The starting design is a nanobody of 113 residues, modelled against a bacterial DUF469 family protein. It lies across a helix of the target and a neighbouring strand, with CDR1 and CDR2 covering the helix and CDR3 running along the strand. Structures and outcomes alike are computed here, so every verdict reflects a prediction and no affinity has been measured.

The target sequence: MKKRLRKKKHTGEYKEFGVSFAIKRNTKDKFDTFLDDFLEQAVEANNCYCGGGGKEEKFEGFIELGRLSSQPENALKRIIHWLGYRSDVEKYIFGEIVDAWYGPHDDIDL

The starting nanobody: DVQLQASGGGSVQAGGSLRLSCVASQNLFRNYVMGWYRQVPGSQRERVALILDDYTDYAGSVEGRFTISRDNAKNSIYLQMNNLKPEDSAVYYCRAQGEESYWGQGTQVTVSS

Folding the sequences together gives this model.
Amino acid sequence: MKKRLRKKKHTGEYKEFGVSFAIKRNTKDKFDTFLDDFLEQAVEANNCYCGGGGKEEKFEGFIELGRLSSQPENALKRIIHWLGYRSDVEKYIFGEIVDAWYGPHDDIDL
Amino acid sequence: DVQLQASGGGSVQAGGSLRLSCVASQNLFRNYVMGWYRQVPGSQRERVALILDDYTDYAGSVEGRFTISRDNAKNSIYLQMNNLKPEDSAVYYCRAQGEESYWGQGTQVTVSS
């Protein structure tokens, strides 16, 4: 498969990785502040991107960790470490790192 | 379920050292953030140190004096506490946080001037 097509289809060296997650907070308060902090300090600060939804004490979704060259396992560990630092996070679960474009994208719950 | 057993507390004079240990009763999943917290009567528990793989974080008041480490084969974490000060006196707790949140029993650290 030619380089241009591998890049367009996100295969080979252009494969992108991601992970499903669920987070339980210990409070219903200040969800919007938590979400802003998580997106800016944990996700975007590590050159990742996040989609999902939640409110109050629950937030779940999928994080795009980038290509293999972006070291997705290291990025995930930095995000998890950030969650452990938060006083308003009770527990969390992360699925296996998967192909972000082709899956599988199994649901996970706390 | 997982039990966490903390040990290694005691009494020392200021400037002394102690090493705390925390042993988990089961192998925790690799995505658990482990750590040490401490509490004096009448105050909230405060975070002292955290570890996940090679990532560590320390409260400013202990940075440079305390070192957190892990031994995955023994399901254990440690807190090496050097140059202890009277303000380090507290009950120290270990914690494991991931799919569940577990707390160990406290171990008393007392530092006399």

Residues are numbered sequentially along each chain, without an antibody numbering scheme. The binder's Asn31, Val33, Leu52, Asp53 and Tyr55 meet the target helix between Lys77 and Gly84, while its Arg47, Leu50 and Asp57 gather around the target's Tyr85. In CDR3, residues 97 to 99 make backbone hydrogen bonds to the target's Tyr92. Each candidate mutates the best design so far, called the reference, and is compared with it.

The first candidate changes glutamate 99 to serine in CDR3 and is predicted to bind worse. Both residues make the backbone hydrogen bond with the target's Tyr92 and rest against its Ile93. The shorter serine may cover Ile93 less fully, but the contacts offer no clear explanation.

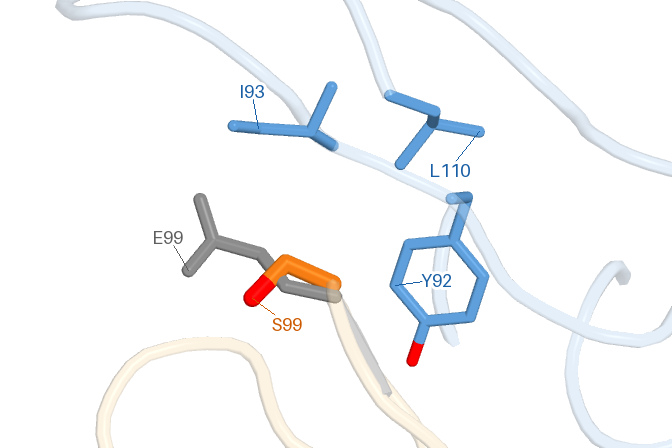
Glutamate 99 to serine near the target's Tyr92, Ile93 and Leu110, with the old side chain gray, the new one orange and target residues blue, as in all close-ups. Each close-up shows one of several predicted models, with close polar atoms joined by dashes; the text goes by what most predictions agree on, which may be fewer bonds.

Glycine 98 to tyrosine, together with glutamate 100 to aspartate, is predicted to be severely damaging. In the reference, Gly98 bonds backbone to backbone with the target's Tyr92, and Glu100 forms a salt bridge with its Lys91. The candidate has no reliable docked position, so its contacts are unknown. A large ring could crowd the strand, and a shorter acid could fall short of the lysine.

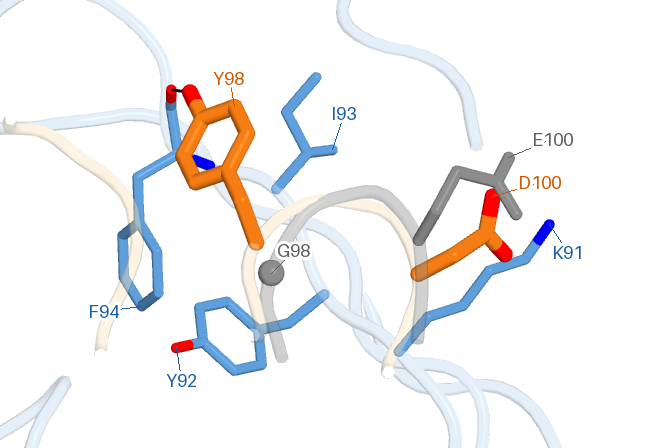
Glycine 98 to tyrosine and glutamate 100 to aspartate, with the target's Lys91, Tyr92, Ile93 and Phe94.

Aspartate 57 to glutamate, in CDR2, scores below the reference. Either acid lies against the target's Tyr85, so the charge and the partner stay the same. The extra methylene group adds flexibility without finding a new contact, which might account for the loss.

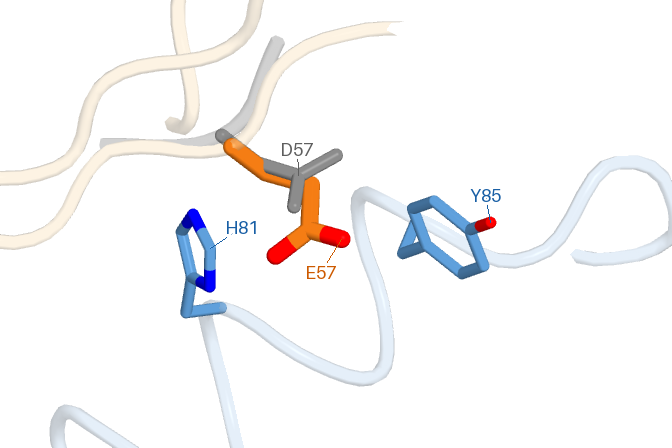
Aspartate 57 to glutamate beside the target's His81 and Tyr85.

Combining leucine 52 to lysine with threonine 56 to glycine gives a much poorer predicted binder. Leu52 sits against the target's Lys77, Ile80 and His81, whereas Thr56 only grazes His81. No convincing complex emerges. Placing a positive charge beside Lys77 seems unfavorable, though the glycine could also loosen CDR2.

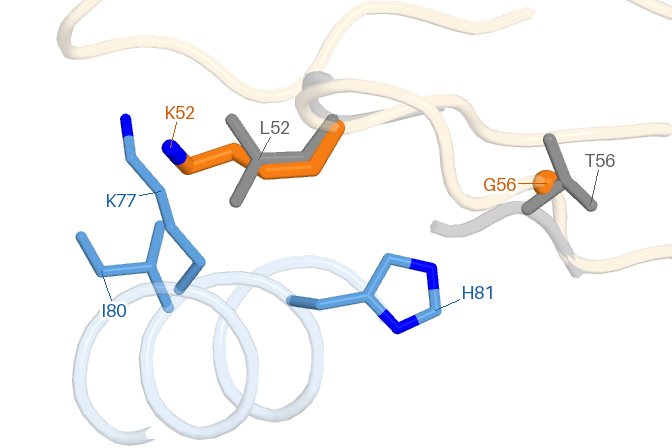
Leucine 52 to lysine and threonine 56 to glycine, overlaid on the reference pose near the target's Lys77, Ile80 and His81.

Leucine 52 to isoleucine plus aspartate 53 to leucine is expected to reduce affinity sharply, and the binder's placement becomes uncertain. Asp53 normally forms a salt bridge with the target's Lys77, which leucine cannot do. Isoleucine keeps position 52 hydrophobic but branches closer to the backbone, and may fit the helix differently. Either mutation could be responsible.

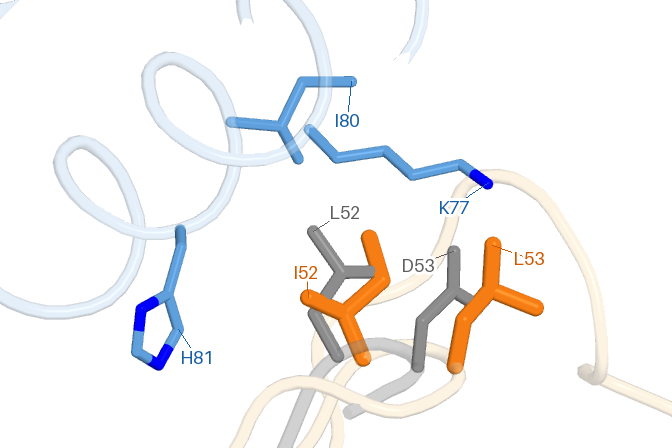
Leucine 52 to isoleucine and aspartate 53 to leucine, with the target's Lys77, Ile80 and His81.

Serine 101 to asparagine, in CDR3, is predicted to be advantageous. Both side chains only brush the target's Glu90, so direct contacts do not explain the gain. An effect on the shape of the loop is possible. The Asn101 design becomes the reference.

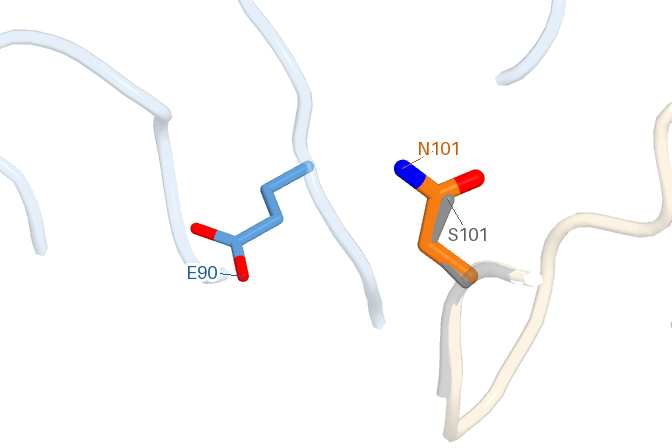
Serine 101 to asparagine near the target's Glu90.

The next candidate pairs tyrosine 32 to valine with glycine 98 to valine, and it scores far below the new reference. Tyr32, in CDR1, has only marginal contact with the target's Tyr92, the residue to which Gly98 bonds. With no dependable pose to inspect, one can only suggest that a branched side chain disturbs that bond, or that the lost ring supported the binder's own loops.

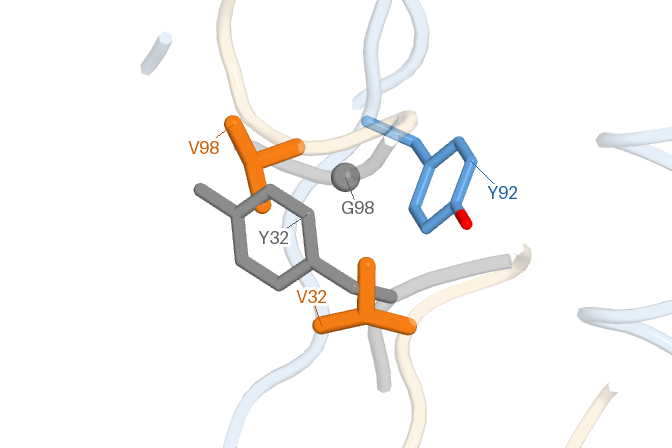
Glycine 98 to valine and tyrosine 32 to valine, superimposed on the reference pose beside the target's Tyr92.

Leucine 52 to serine with glycine 98 to tryptophan is predicted to bind far worse, and no trustworthy arrangement of the two chains is found. Serine offers little nonpolar surface where leucine covered the target's Ile80, and tryptophan brings great bulk to the backbone contact with its Tyr92. Both parts of the interface are altered at once, so their effects cannot be separated.

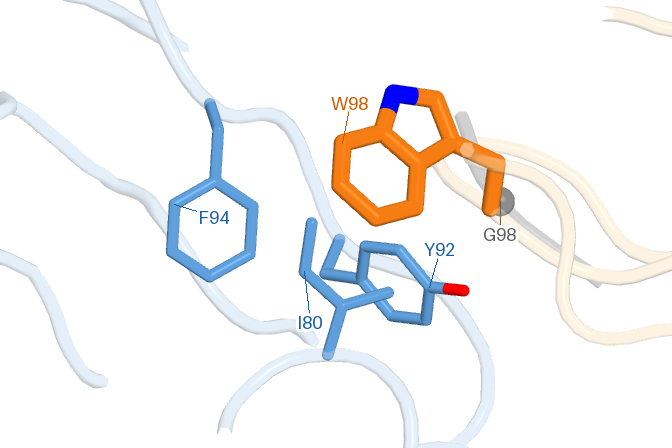
Glycine 98 to tryptophan, placed on the reference pose with the target's Ile80, Tyr92 and Phe94.

Tyrosine 55 to isoleucine and glycine 98 to serine are predicted to be tolerated together, scoring about level with the reference. Ile55 touches the same target residues as the tyrosine did, namely Lys77, Arg78 and His81, so an aromatic ring appears dispensable there. Ser98 keeps the backbone bond to the target's Tyr92 and also leans against that residue, but the salt bridge from the binder's Glu100 to the target's Lys91 disappears. Gains and losses may be cancelling, and neither mutation is kept.

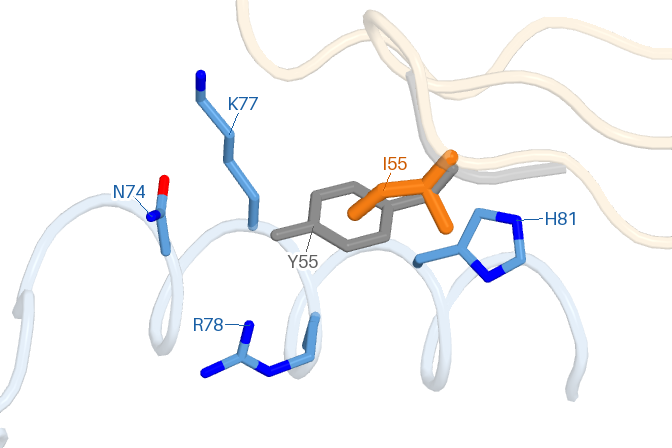
Tyrosine 55 to isoleucine among the target's Asn74, Lys77, Arg78 and His81.

When glycine 98 to serine is instead paired with arginine 95 to histidine, the result is a far poorer predicted binder with no settled pose. Arg95, in CDR3, only skims the target's Gly84, Val89 and Glu90, but it could help to shape the loop. It is tempting to blame the histidine, since Ser98 was just accommodated. However, that candidate also carried Ile55, which may have masked a cost of the serine.

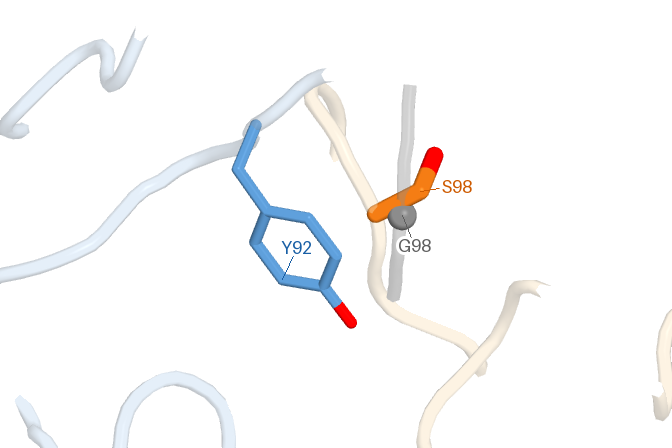
Glycine 98 to serine, overlaid on the reference pose next to the target's Tyr92.

Glycine 98 to alanine, on its own, is expected to reduce affinity greatly. One added methyl group is enough to leave the complex without a credible pose, in place of the backbone pairing with the target's Tyr92. Glycine takes little space and reaches backbone angles that other residues find costly, and either property may matter here. Neither can be an absolute requirement, because serine fitted in one combination, a difference the contacts leave unexplained.

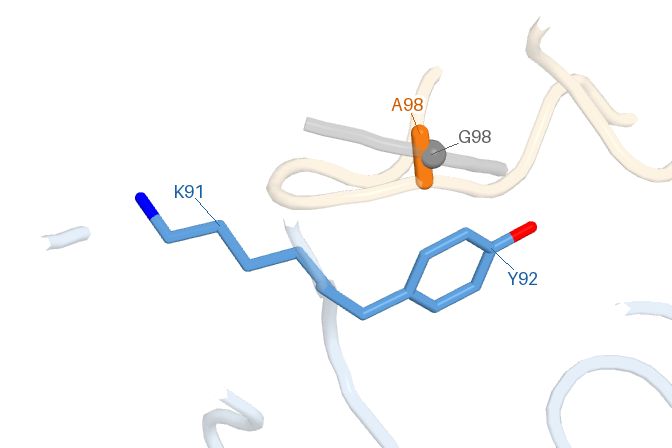
Glycine 98 to alanine, superimposed on the reference pose with the target's Lys91 and Tyr92.

Leucine 52 to phenylalanine, alongside glycine 98 to arginine, is predicted to be heavily damaging. The binder again has no well-defined position. Phenylalanine may be too bulky for leucine's place against the target's Lys77, Ile80 and His81. Given the alanine result, though, a long charged residue at the strand contact could be enough by itself.

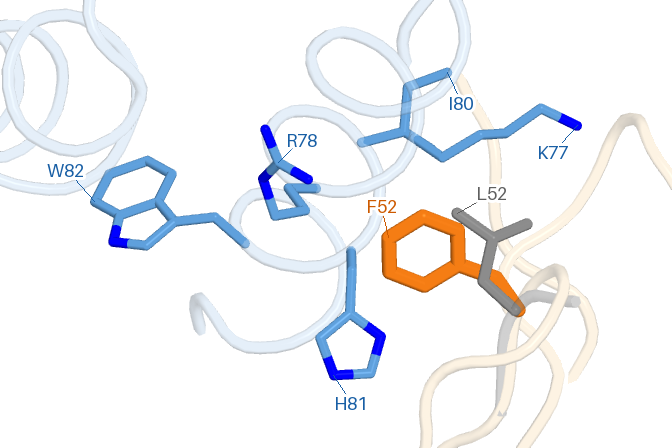
Leucine 52 to phenylalanine, placed on the reference pose among the target's Lys77, Arg78, Ile80, His81 and Trp82.

A candidate carrying valine 33 to alanine and aspartate 57 to serine scores far below the reference and cannot be docked with confidence. Val33, in CDR1, fits against the target's Ile80 and Gly84, and Asp57 against its Tyr85. Both mutations shrink a side chain and plausibly leave gaps along the helix, especially over Gly84, which has no side chain to fill the space.

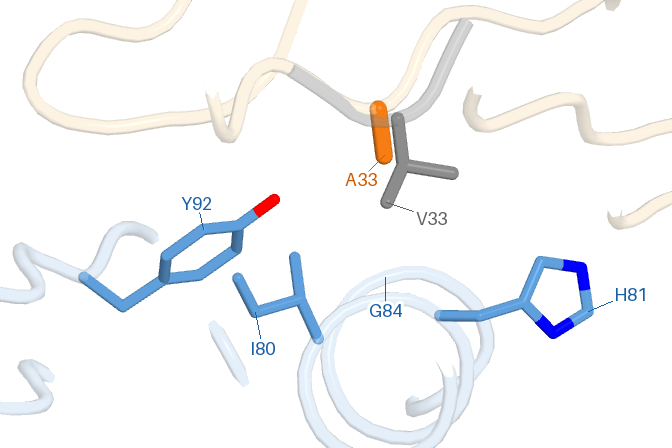
Valine 33 to alanine, with the target's Ile80, His81, Gly84 and Tyr92.

Glutamate 99 to valine with glutamate 100 to isoleucine is predicted to bind much worse, again without a reliable pose. Glu99 had bonded to the backbone of the target's Tyr92 and touched its Ile93, while Glu100 paired with its Lys91. The replacements rule out that salt bridge and put two branched hydrophobic residues into CDR3. Charge may be only part of the story, since the candidate with Ile55 and Ser98 lost the same bridge at no net cost.

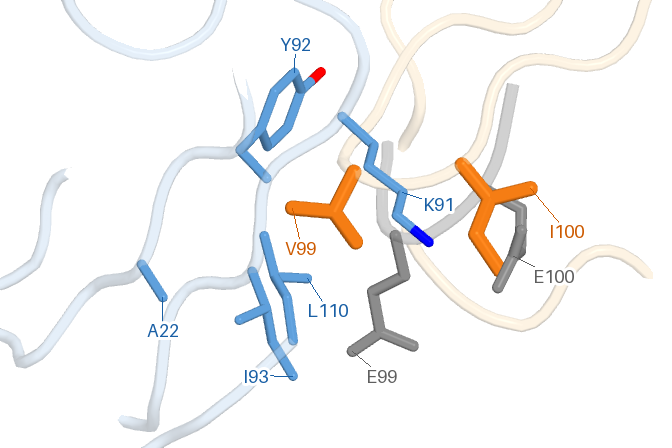
Glutamate 99 to valine and glutamate 100 to isoleucine, overlaid on the reference pose near the target's Ala22, Lys91, Tyr92, Ile93 and Leu110.

Asparagine 31 to tyrosine, together with tyrosine 55 to leucine, is expected to enhance affinity. Tyr31, in CDR1, keeps the asparagine's contact with the target's Ile80 and its backbone bond to Tyr92, and it now also reaches Leu76. Leu55 preserves the contacts with the target's Lys77, Arg78 and His81, and the binder's Arg30 gains a salt bridge to the target's Glu73. A ring covering more of the helix's hydrophobic surface is an appealing explanation, although this candidate cannot divide the credit. Both mutations join Asn101 in the reference.

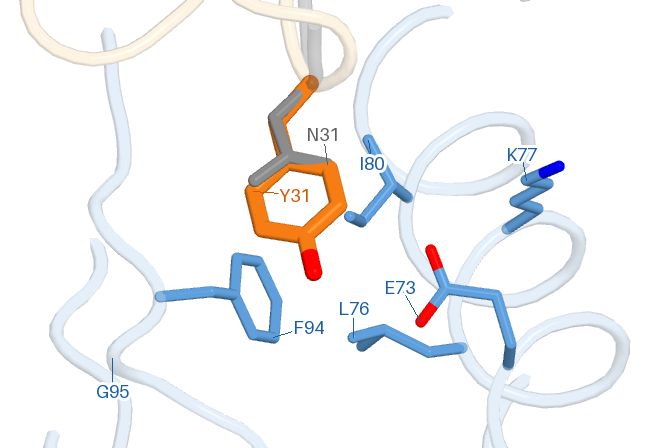
Asparagine 31 to tyrosine, with the target's Glu73, Leu76, Lys77, Ile80, Phe94 and Gly95.

Leucine 50 to phenylalanine, in CDR2, yields a poorer predicted binder. Leucine touches the target's Tyr85, while the ring extends to His81 and Gly84 as well, and the binder's Arg47 gains a hydrogen bond to the backbone of Gly84. The added contacts do not account for the decline. The larger side chain may crowd the end of the helix, a reminder that touching more residues need not mean fitting better.

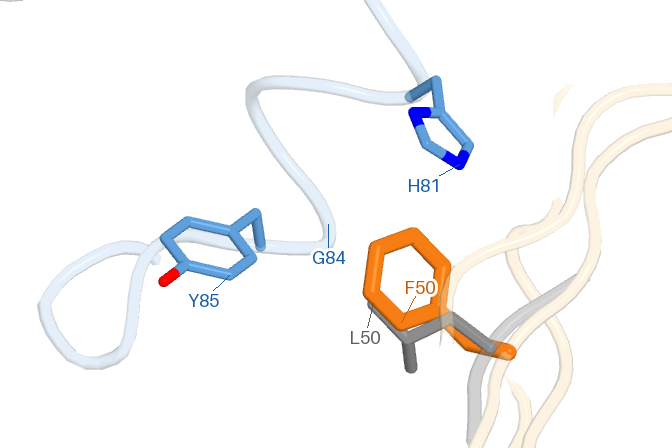
Leucine 50 to phenylalanine against the target's His81, Gly84 and Tyr85.

Returning leucine 55 to tyrosine while changing glutamine 97 to arginine is predicted to be damaging. Position 55 keeps the same partners. Gln97 hydrogen bonds to the backbone of the target's Val89 and Glu90 and rests on Tyr92. Arg97 bonds to the backbone of Gly84, Arg86 and Val89, and lies against Gly84 and Glu90, while keeping its own backbone bond to Tyr92. The binder's Arg47 also loses its hydrogen bond to the target's Tyr85. The longer side chain may upset this polar network, though the reversal at 55 could contribute.

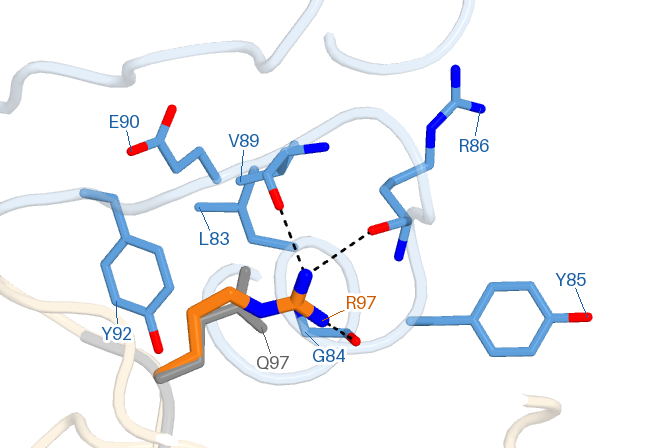
Glutamine 97 to arginine among the target's Leu83, Gly84, Tyr85, Arg86, Val89, Glu90 and Tyr92.

Glutamine 97 to serine alone also scores below the reference. The backbone bond to the target's Tyr92 survives, but the packing against that residue and the hydrogen bonds to Val89 and Glu90 are gone. Serine is probably too short to reach them, which suggests that glutamine's length matters as well as its polarity.

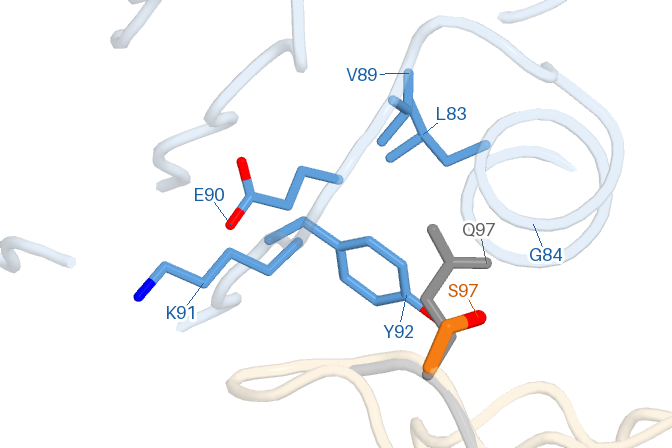
Glutamine 97 to serine, with the target's Leu83, Gly84, Val89, Glu90, Lys91 and Tyr92.

Tyrosine 31 to valine is expected to reduce affinity. Valine retains the backbone bond to the target's Tyr92 but no longer touches Leu76 or Ile80, and a new salt bridge between the binder's Asp54 and the target's Lys77 does not make up the difference. This single mutation supports a role for the tyrosine itself, presumably because it is long enough to cover that hydrophobic patch.

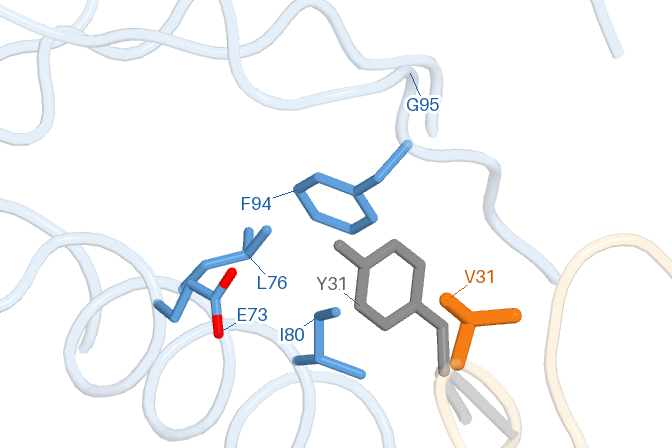
Tyrosine 31 to valine near the target's Glu73, Leu76, Ile80, Phe94 and Gly95.

The best design overall therefore carries three mutations: asparagine 31 to tyrosine, tyrosine 55 to leucine and serine 101 to asparagine. It is predicted to bind far better than the starting nanobody, although confidence in the modelled interface is only moderate.

Its sequence: DVQLQASGGGSVQAGGSLRLSCVASQNLFRYYVMGWYRQVPGSQRERVALILDDLTDYAGSVEGRFTISRDNAKNSIYLQMNNLKPEDSAVYYCRAQGEENYWGQGTQVTVSS

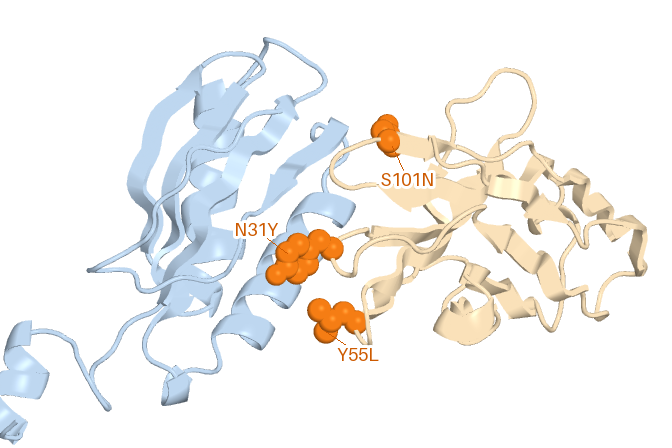
The whole final complex, with the target pale blue, the binder pale orange and the side chains that differ from the start as orange spheres.

On the target's helix, the predictions favor well-fitted nonpolar side chains with charged partners nearby. The binder's position 31 does best with tyrosine, which spans the target's Leu76 and Ile80. Val33, Leu52 and Leu55 complete the cover, while Arg30 and Asp53 pair with the target's Glu73 and Lys77. Position 55 accepts both aromatic and aliphatic residues. The case for keeping Val33, Leu52 and Asp53 is less direct, as they were only changed in pairs of mutations. Around the target's Tyr85, the binder's Leu50 and Asp57 are preferred to larger relatives, with Arg47 supplying a hydrogen bond.

Along the strand, the predictions favor preserving CDR3's backbone pairing with the target's Tyr92. That means glutamine at binder position 97 to reach the target's Val89 and Glu90, glycine as the safest choice at 98, and glutamates at 99 and 100 beside the target's Ile93 and Lys91. Asparagine is preferred to serine at 101, for reasons that remain unclear. The changes to avoid are adding bulk at 98, shortening the side chains at 31, 97 or 99, replacing both CDR3 glutamates with hydrophobic residues, and enlarging the residues that already fit against the target's Tyr85.